User: Which surface does this minibinder cover on its target, 3-methyl-2-oxobutanoate hydroxymethyltransferase from Flavobacterium?

Target: MKKLFFVFFLVTNVIRAQEIEPKNVIENFFNGFHKKDTLALRATTHKDIVMQSVAKTKEGNKVTTESFSNFLKSIKSLPENLVFEERILDYKVQSDGLLAHVWTPYEFYVNGNLSHKGTNSFTLVKEKEQWVIIHIIDTRMR

Starting binder: DDDDADLDPEVVEFMREQKAKNGLSDEAYQAMKKIVKENKDKISPGFLMIFTDSLAQELKKLEAQ

Predicted complex (target, then binder):
């Protein structure tokens, strides 16, 4: 009986819940994005997510804010044959266990042709043992 | 051009860049602008530039026919 209980104890300790790290959440976000999979995108994001962009204009830098629902609607409004890829050049991750930041320089391709470049800044929070994105702000440079 | 007043200036600048990049005729450029304006309320400005990029590539193919 002790040997059988010891084997059960070892097996249960190996089958611990796996936590998806901040980088993996961002990878899942981009996979959903490229597939235009709105359910996958929602699964990686906090309900109160804020999405922003910074663009250089003739009048200076302009910050825009877009609701997550409008982001998803825009993706669904694109032609089905339009293929885009946000190619991530690096993942720079910082975390204290409750808050995480991921810095991602990127190149954006449309139908296999380079469209623009920039950087994403992702803020994630840990909620019920799950990292979720609560803020995205990007730059766009052509 | 007053026709551009309905569009975000960044989108207008991007359309002009796409015209030059893809060698579009004035006719193709006007067709591109019309289609972009027809979609500006369905698609956010950031995605509208992605849409415009794809559209410019398609117009280039059609003009090469």
């Amino acid at each position: 009986m002790k040997k059988l209980f010891f084997v059960f104890f070892l097996v249960t300790n190996v089958i611990r819940a796996q936590e998806i790290e901040p980088k993996n959440v961002i990878e899942n976000f981009f996979n959903g994005f490229h597939k235009k999979d709105t359910l996958a995108l929602r699964a990686t994001t906090h309900k109160d997510i804020v999405m922003q962009s910074v663009a250089k204009t003739k009048e200076g830098n302009k910050v825009t804010t877009e609701s997550f629902s409008n982001f998803l609607k825009s993706i669904k409004s694109l032609p089905e044959n339009l293929v885009f890829e946000e190619r991530i050049l690096d993942y720079k991750v910082q975390s204290d266990g409750l808050l995480a930041h991921v810095w991602t320089p990127y190149e954006f391709y449309v139908n296999g042709n380079l469209s623009h470049k920039g950087t994403n800044s992702f803020t994630l929070v840990k909620e019920k043992e799950q990292w979720v994105i609560i803020h995205i702000i990007d730059t766009r440079m052509r | 051009d007053d026709d551009d007043a309905d569009l975000d200036p960044e989108v207008v600048e991007f359309m002009r860049e796409q015209k030059a990049k893809n060698g579009l005729s004035d006719e193709a450029y006007q067709a591109m602008k019309k289609i972009v304006k027809e979609n500006k309320d369905k698609i956010s400005p950031g995605f509208l530039m992605i849409f415009t990029d794809s559209l410019a590539q398609e117009l280039k193919k059609l003009e090469a026919q």

Advisor: It covers a hydrophobic patch around the target's Phe33, Phe71, Ile75 and Leu78, plus a polar flank including Glu66, Ser115 and Arg142. All structures and outcomes here are computed, with no experiment behind them. Each step is compared with the baseline, the best design so far, and only improvements carry forward.

User: Binder Glu13 grazes target Lys58 and Arg142, and Glu17 forms a salt bridge with that arginine. Are Glu13Gln and Glu17Gln likely to make the binder stickier?

Advisor: No, it is predicted to be far less sticky. No reliable pose emerges, perhaps because two negative charges vanish beside positive target residues.

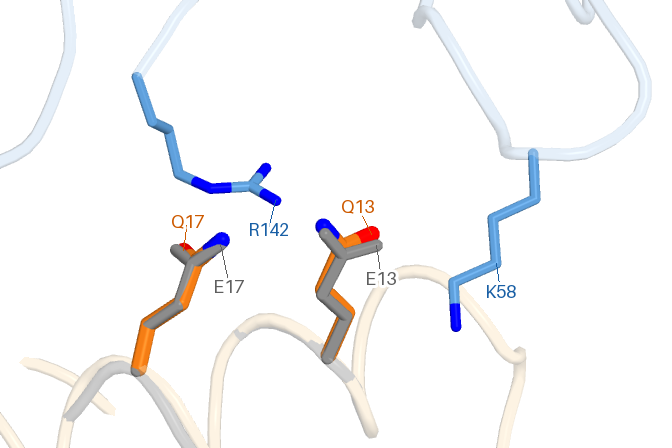
Glu13Gln and Glu17Gln near target Lys58 and Arg142, with old side chains gray, new ones orange and target residues blue. These views use one predicted model apiece and draw its polar contacts as dashes; the discussion ignores those that don't recur across predictions.

User: Binder Ser54 touches target Leu82 and hydrogen-bonds to Asn111. Does binding get worse or better with Ser54Glu plus Glu17Asp, at the Arg142 bridge?

Advisor: Much worse, the model predicts. Asp17 keeps the bridge, but Glu54 loses Asn111, and binder Gly46 loses its backbone bond to target Arg140. A charge against greasy Leu82 may be costly.

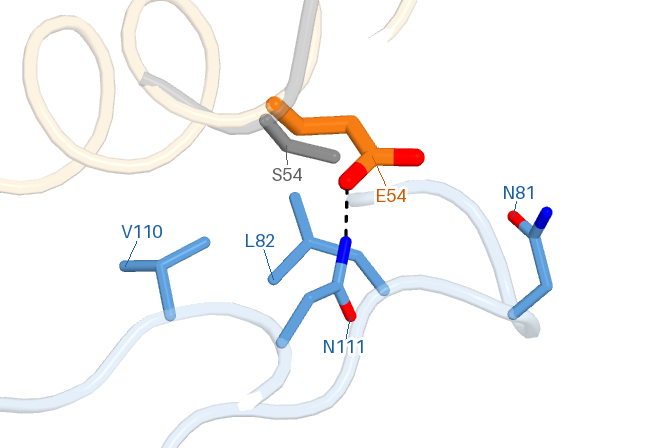
Ser54Glu with target Leu82 and Asn111.

User: Binder Glu10 skims target Ala55 and Arg142, while Phe47 rests on Phe33, Phe71, Ser74, Ile75 and Leu78. Comment on whether Glu10Lys with Phe47Val favours binding.

Advisor: The pair favours predicted binding and becomes the baseline. Lys10 hydrogen-bonds to target Ser53 and pairs with Glu66, while Val47 keeps every partner except Phe33. The binder shifts, possibly seating better through the new charge, the smaller side chain or both.

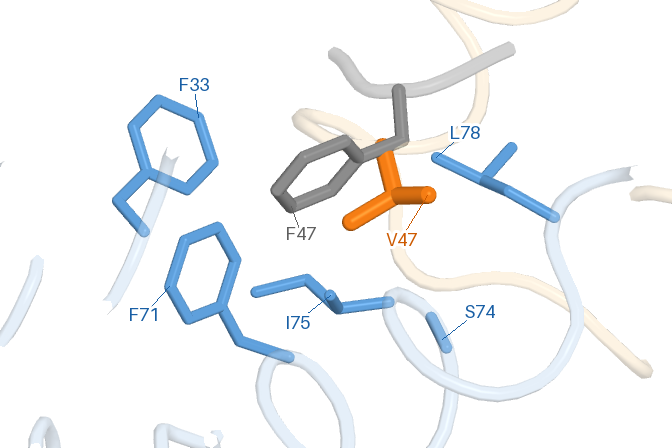
Phe47Val with target Phe33, Phe71, Ile75 and Leu78.

User: Binder Pro9 lies against target Thr57 and Thr64, and Asp53 touches Val110 and hydrogen-bonds to Ser115. Would Pro9Asn and Asp53Pro make it stickier?

Advisor: No, likely far less sticky. The model cannot place the binder confidently. Proline lacks a backbone NH and may distort the third helix.

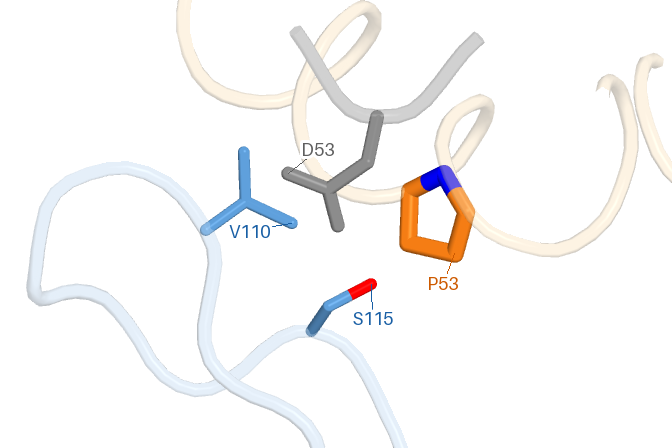
Asp53Pro with target Val110 and Ser115.

User: Binder Arg16 sits near the like-charged target Lys58, and Ile50 nestles against Phe33, Leu82, Phe84 and Phe108. Are Arg16Phe and Ile50Val worse or better?

Advisor: Much worse for predicted binding, with no dependable pose. Although a repulsion goes, valine may underfill the aromatic pocket.

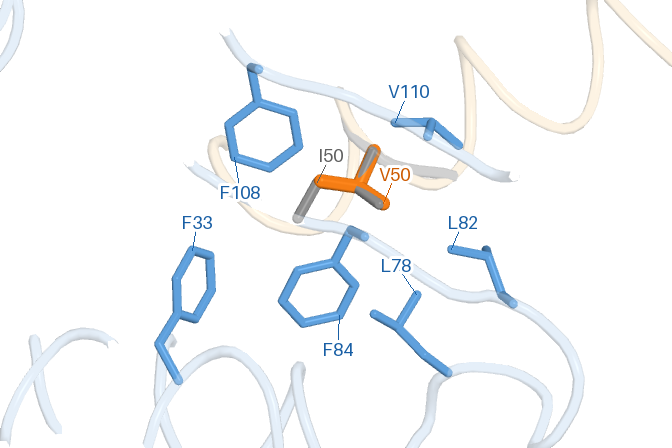
Ile50Val with target Phe33, Phe84 and Phe108.

User: Binder Ile43 only brushes target Ser74 and Ser77. Does Ile43Tyr favour binding alongside Asp53Ser, at the Val110 and Ser115 contact?

Advisor: Together they favour binding in the model, and both carry forward. Tyr43 lies against target Ser74, Ser77 and Leu78 and hydrogen-bonds to the Ser77 backbone. Binder Ser53 keeps the aspartate's contacts, and Gln18 replaces Lys21 in bonding to the target's Ser115 backbone. The ring's wider coverage plausibly helps.

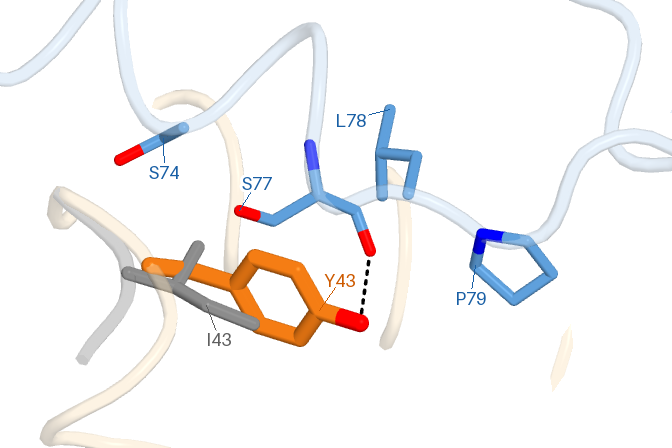
Ile43Tyr with target Ser74, Ser77 and Leu78.

User: Binder Lys21 leans on target Ser115, and Val47 on Phe71, Ser74, Ile75 and Leu78. Are Lys21Val and Val47Asp likely to add stickiness?

Advisor: No, a large loss is predicted. No convincing complex forms, probably because burying aspartate in a hydrophobic patch strips away its water.

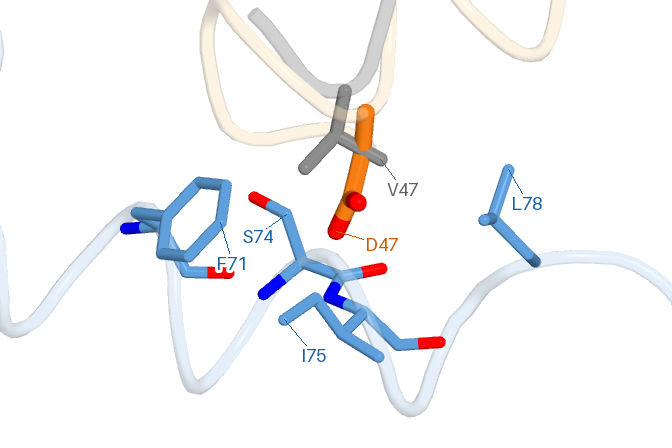
Val47Asp with target Phe71, Ile75 and Leu78.

User: Binder Gln57 hydrogen-bonds to target Asn113 and the Val110 backbone. Is binding worse or better with Gln57Asn plus Ile50Val, in the phenylalanine pocket?

Advisor: Far worse, most likely, and the pose is uncertain. Each side chain loses a carbon and may fall short. Val50 features in both setbacks at that position, though never alone.

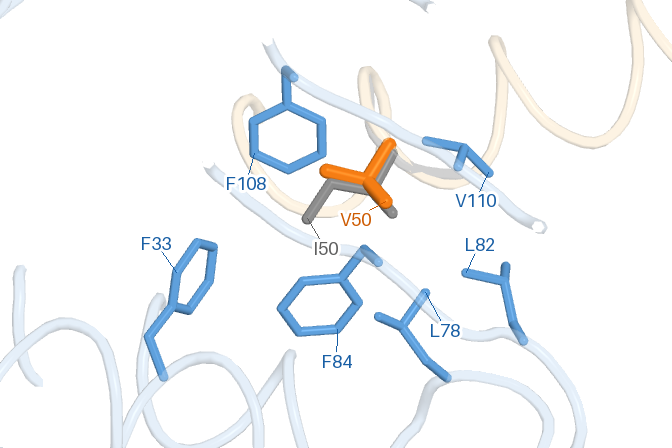
Ile50Val with target Phe33, Phe84 and Phe108.

User: Binder Pro9 rests on target Thr64, and Phe51 hardly reaches Leu78 and Leu82. Do Pro9Asn and Phe51Gly favour or disfavour binding?

Advisor: They strongly disfavour predicted binding, leaving no trustworthy pose. Glycine may loosen the third helix, though Asn9 also appeared in an earlier setback.

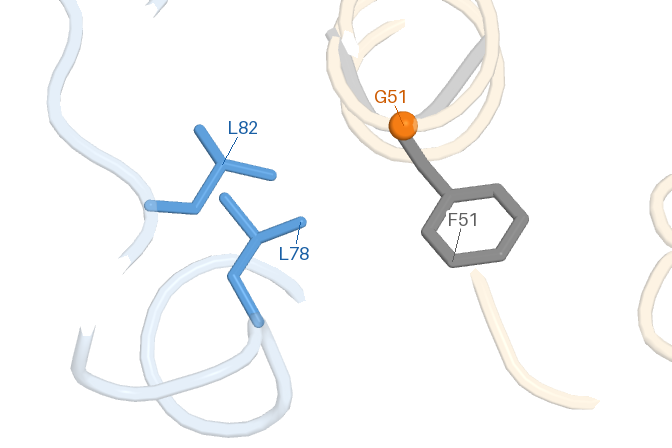
Phe51Gly with target Leu78 and Leu82.

User: Binder Tyr43 covers target Ser74, Ser77 and Leu78, with Phe51 at the patch's edge. Would Tyr43Asp and Phe51Tyr be stickier?

Advisor: No, the prediction is far less sticky. The binder adopts a different pose, where Asp43 forms a salt bridge and Tyr51 a hydrogen bond with target Arg142. These apparently cannot replace the original fit.

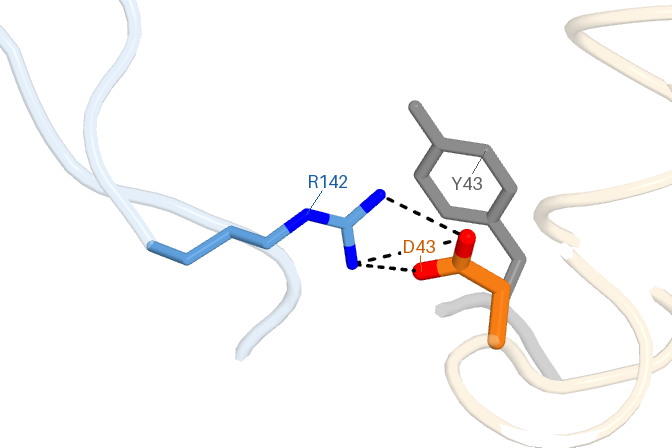
Tyr43Asp with target Arg142, the old binder overlaid on the new pose.

User: Binder Glu13 now contacts target Lys56 and bridges to Arg140. Are Glu13Asp and Tyr43Lys, replacing the ring on Ser77, worse or better?

Advisor: Much worse for modelled binding, with no settled placement. Flexible, charged lysine may be a poor stand-in for a flat ring.

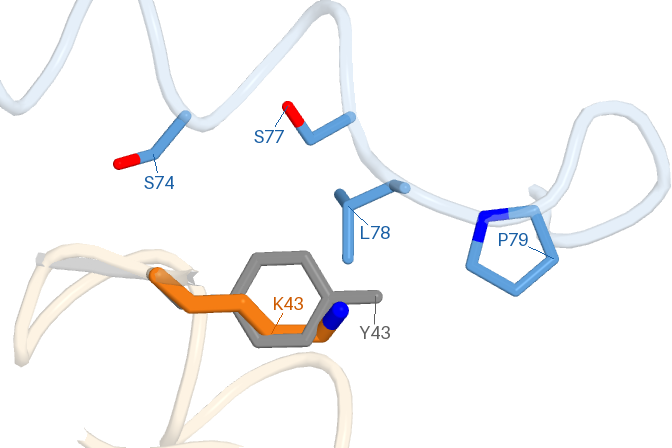
Tyr43Lys with target Ser74, Ser77 and Leu78.

User: Binder Lys21 still touches target Ser115, and Val47 the hydrophobic patch. Do Lys21Tyr and Val47Asn favour binding?

Advisor: They are predicted to disfavour it greatly, and no clear pose results. Even an uncharged polar group seems unwelcome at 47, although Tyr21 may contribute.

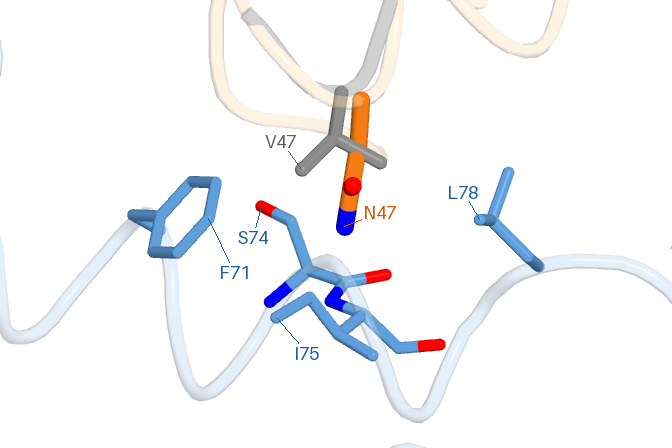
Val47Asn with target Phe71, Ile75 and Leu78.

User: Binder Phe14 lies on target His116 and Arg140, and Gln18 bonds to the Ser115 backbone. Will Phe14His and Gln18Arg make it stickier?

Advisor: No, likely far less sticky, without a credible pose. Histidine offers less hydrophobic surface, and arginine adds positive charge to a helix facing target arginines, so either could hurt.

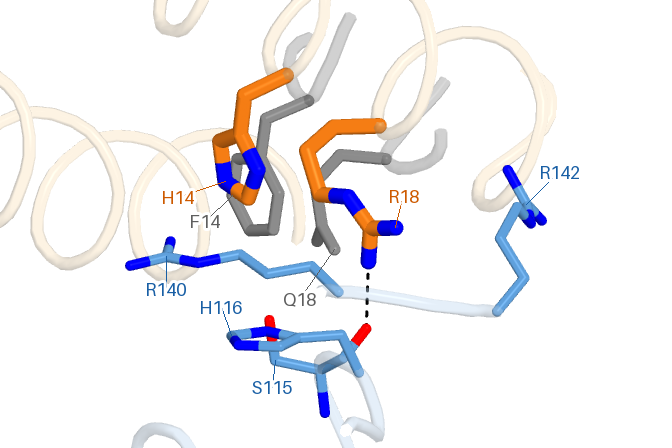
Phe14His and Gln18Arg with target Ser115, His116 and Arg140.

User: Binder Gly46 makes a backbone hydrogen bond to target Glu66. Is binding worse or better with Gly46Arg plus Lys21Gln, beside Ser115?

Advisor: Better, most likely, giving a new baseline. Arg46 keeps that bond, lies along target Met51, Glu66 and Phe71, bonds to the Gln52 backbone and forms a salt bridge with Asp138. Gln21 bonds to the target's Leu114 backbone, while binder Glu13 loses its hold on Lys56 and Arg140. Arginine plausibly fills empty space and finds an opposite charge, but its share of the gain is unknown.

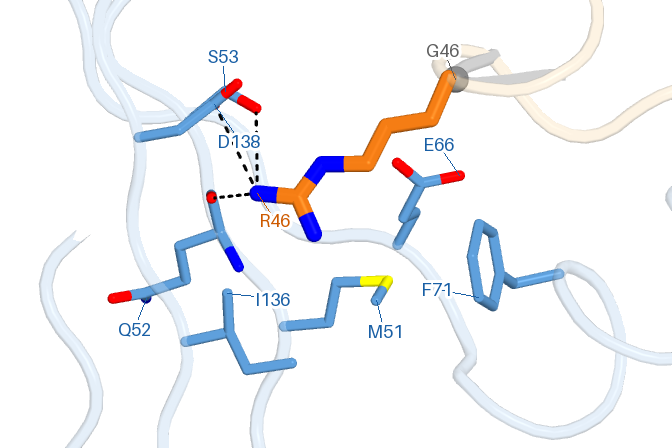
Gly46Arg with target Met51, Glu66, Phe71 and Asp138.

User: Binder Met49 rests against target Arg140, and Val47 against Phe71 and its neighbours. Do Val47Phe and Met49Lys favour binding?

Advisor: They heavily disfavour predicted binding. Phe47 adds target Phe33 and Phe84 as partners, but Lys49 sits close to positive Arg140, and binder Arg46 loses its backbone bond to Glu66. Repulsion, crowding or both may outweigh the extra packing.

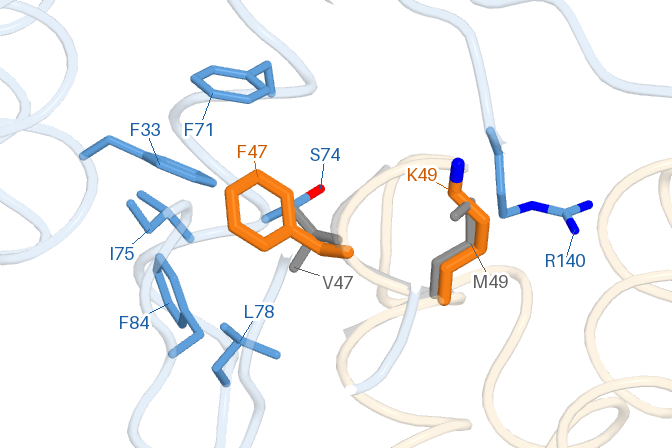
Val47Phe and Met49Lys with target Phe33, Phe84 and Arg140.

User: Binder Glu13 now just grazes target Lys56 and Arg140, while Ser54 contacts Leu82 and Asn111. Are Glu13Asp and Ser54Tyr likely to be stickier?

Advisor: No, likely about unchanged, so the baseline stays. Asp13 bridges to target Arg140, and Tyr54 trades the Asn111 bond for one to Asn81, but binder Met49 loses Arg140. Gains and losses may cancel.

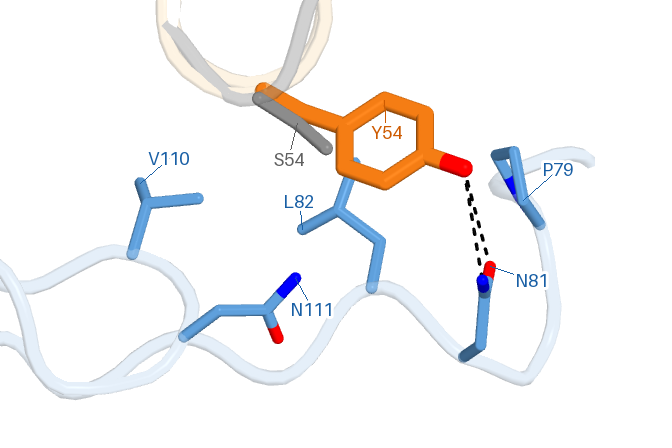
Ser54Tyr with target Asn81, Leu82 and Asn111.

User: Binder Phe51 makes only glancing contact with target Leu78 and Leu82. Is binding worse or better with Phe51Trp plus Glu13Asp, near Lys56 and Arg140?

Advisor: Most likely neither, and the baseline holds. Trp51 reaches target Leu78, and Asp13 touches Lys56 and bridges to Arg140, while binder Tyr43 loses its Ser77 backbone bond. Asp13 seems tolerated, pointing to Lys43 in their earlier pairing.

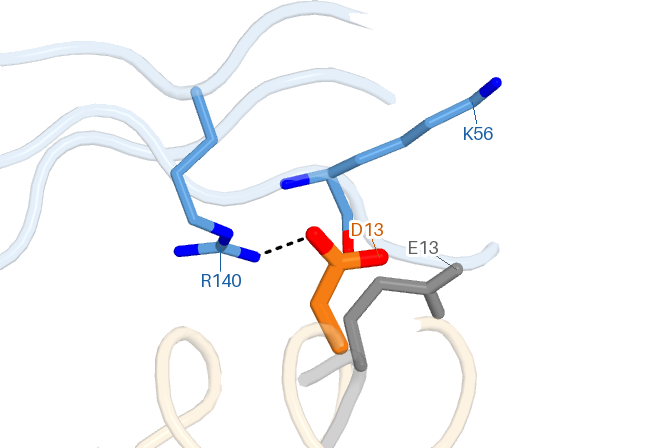
Glu13Asp with target Lys56 and Arg140.

User: Which design is best overall, and what does this target want?

Advisor: The best carries Glu10Lys, Lys21Gln, Ile43Tyr, Gly46Arg, Phe47Val and Asp53Ser. Its modelled interface is confident, and its predicted binding is far better than the start's.

Final binder: DDDDADLDPKVVEFMREQKAQNGLSDEAYQAMKKIVKENKDKYSPRVLMIFTSSLAQELKKLEAQ

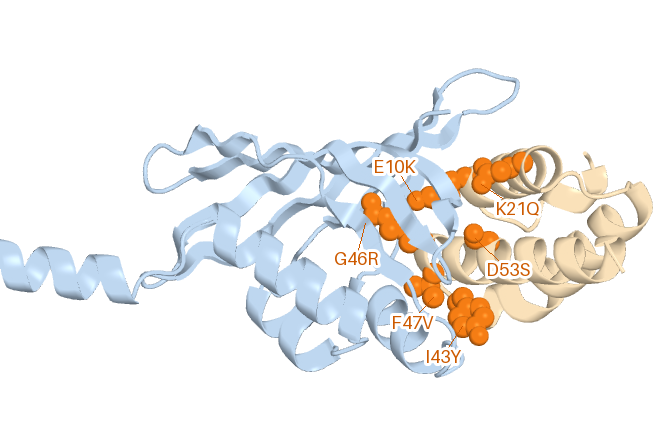
The final complex, target pale blue and binder pale orange, with substituted side chains as orange spheres.

Since substitutions came in pairs, individual roles remain inferences. The predictions favour a hydrophobic centre, with binder Val47 on target Phe71, Ile75 and Leu78, and Ile50 against Phe33, Phe84 and Phe108. Beside it, they favour a ring at binder 43 over target Ser77 and arginine at 46 reaching target Asp138.

Around the edge, they favour binder Lys10 near target Ser53, Phe14 and an acidic residue 17 facing target Arg140, and hydrogen-bonding side chains at binder 18, 21, 53 and 57 along the target's Val110 to Ser115 stretch. They argue against polar residues at binder 47, shortening 50, charges at 43, lysine at 49, and proline or glycine midway along the third helix.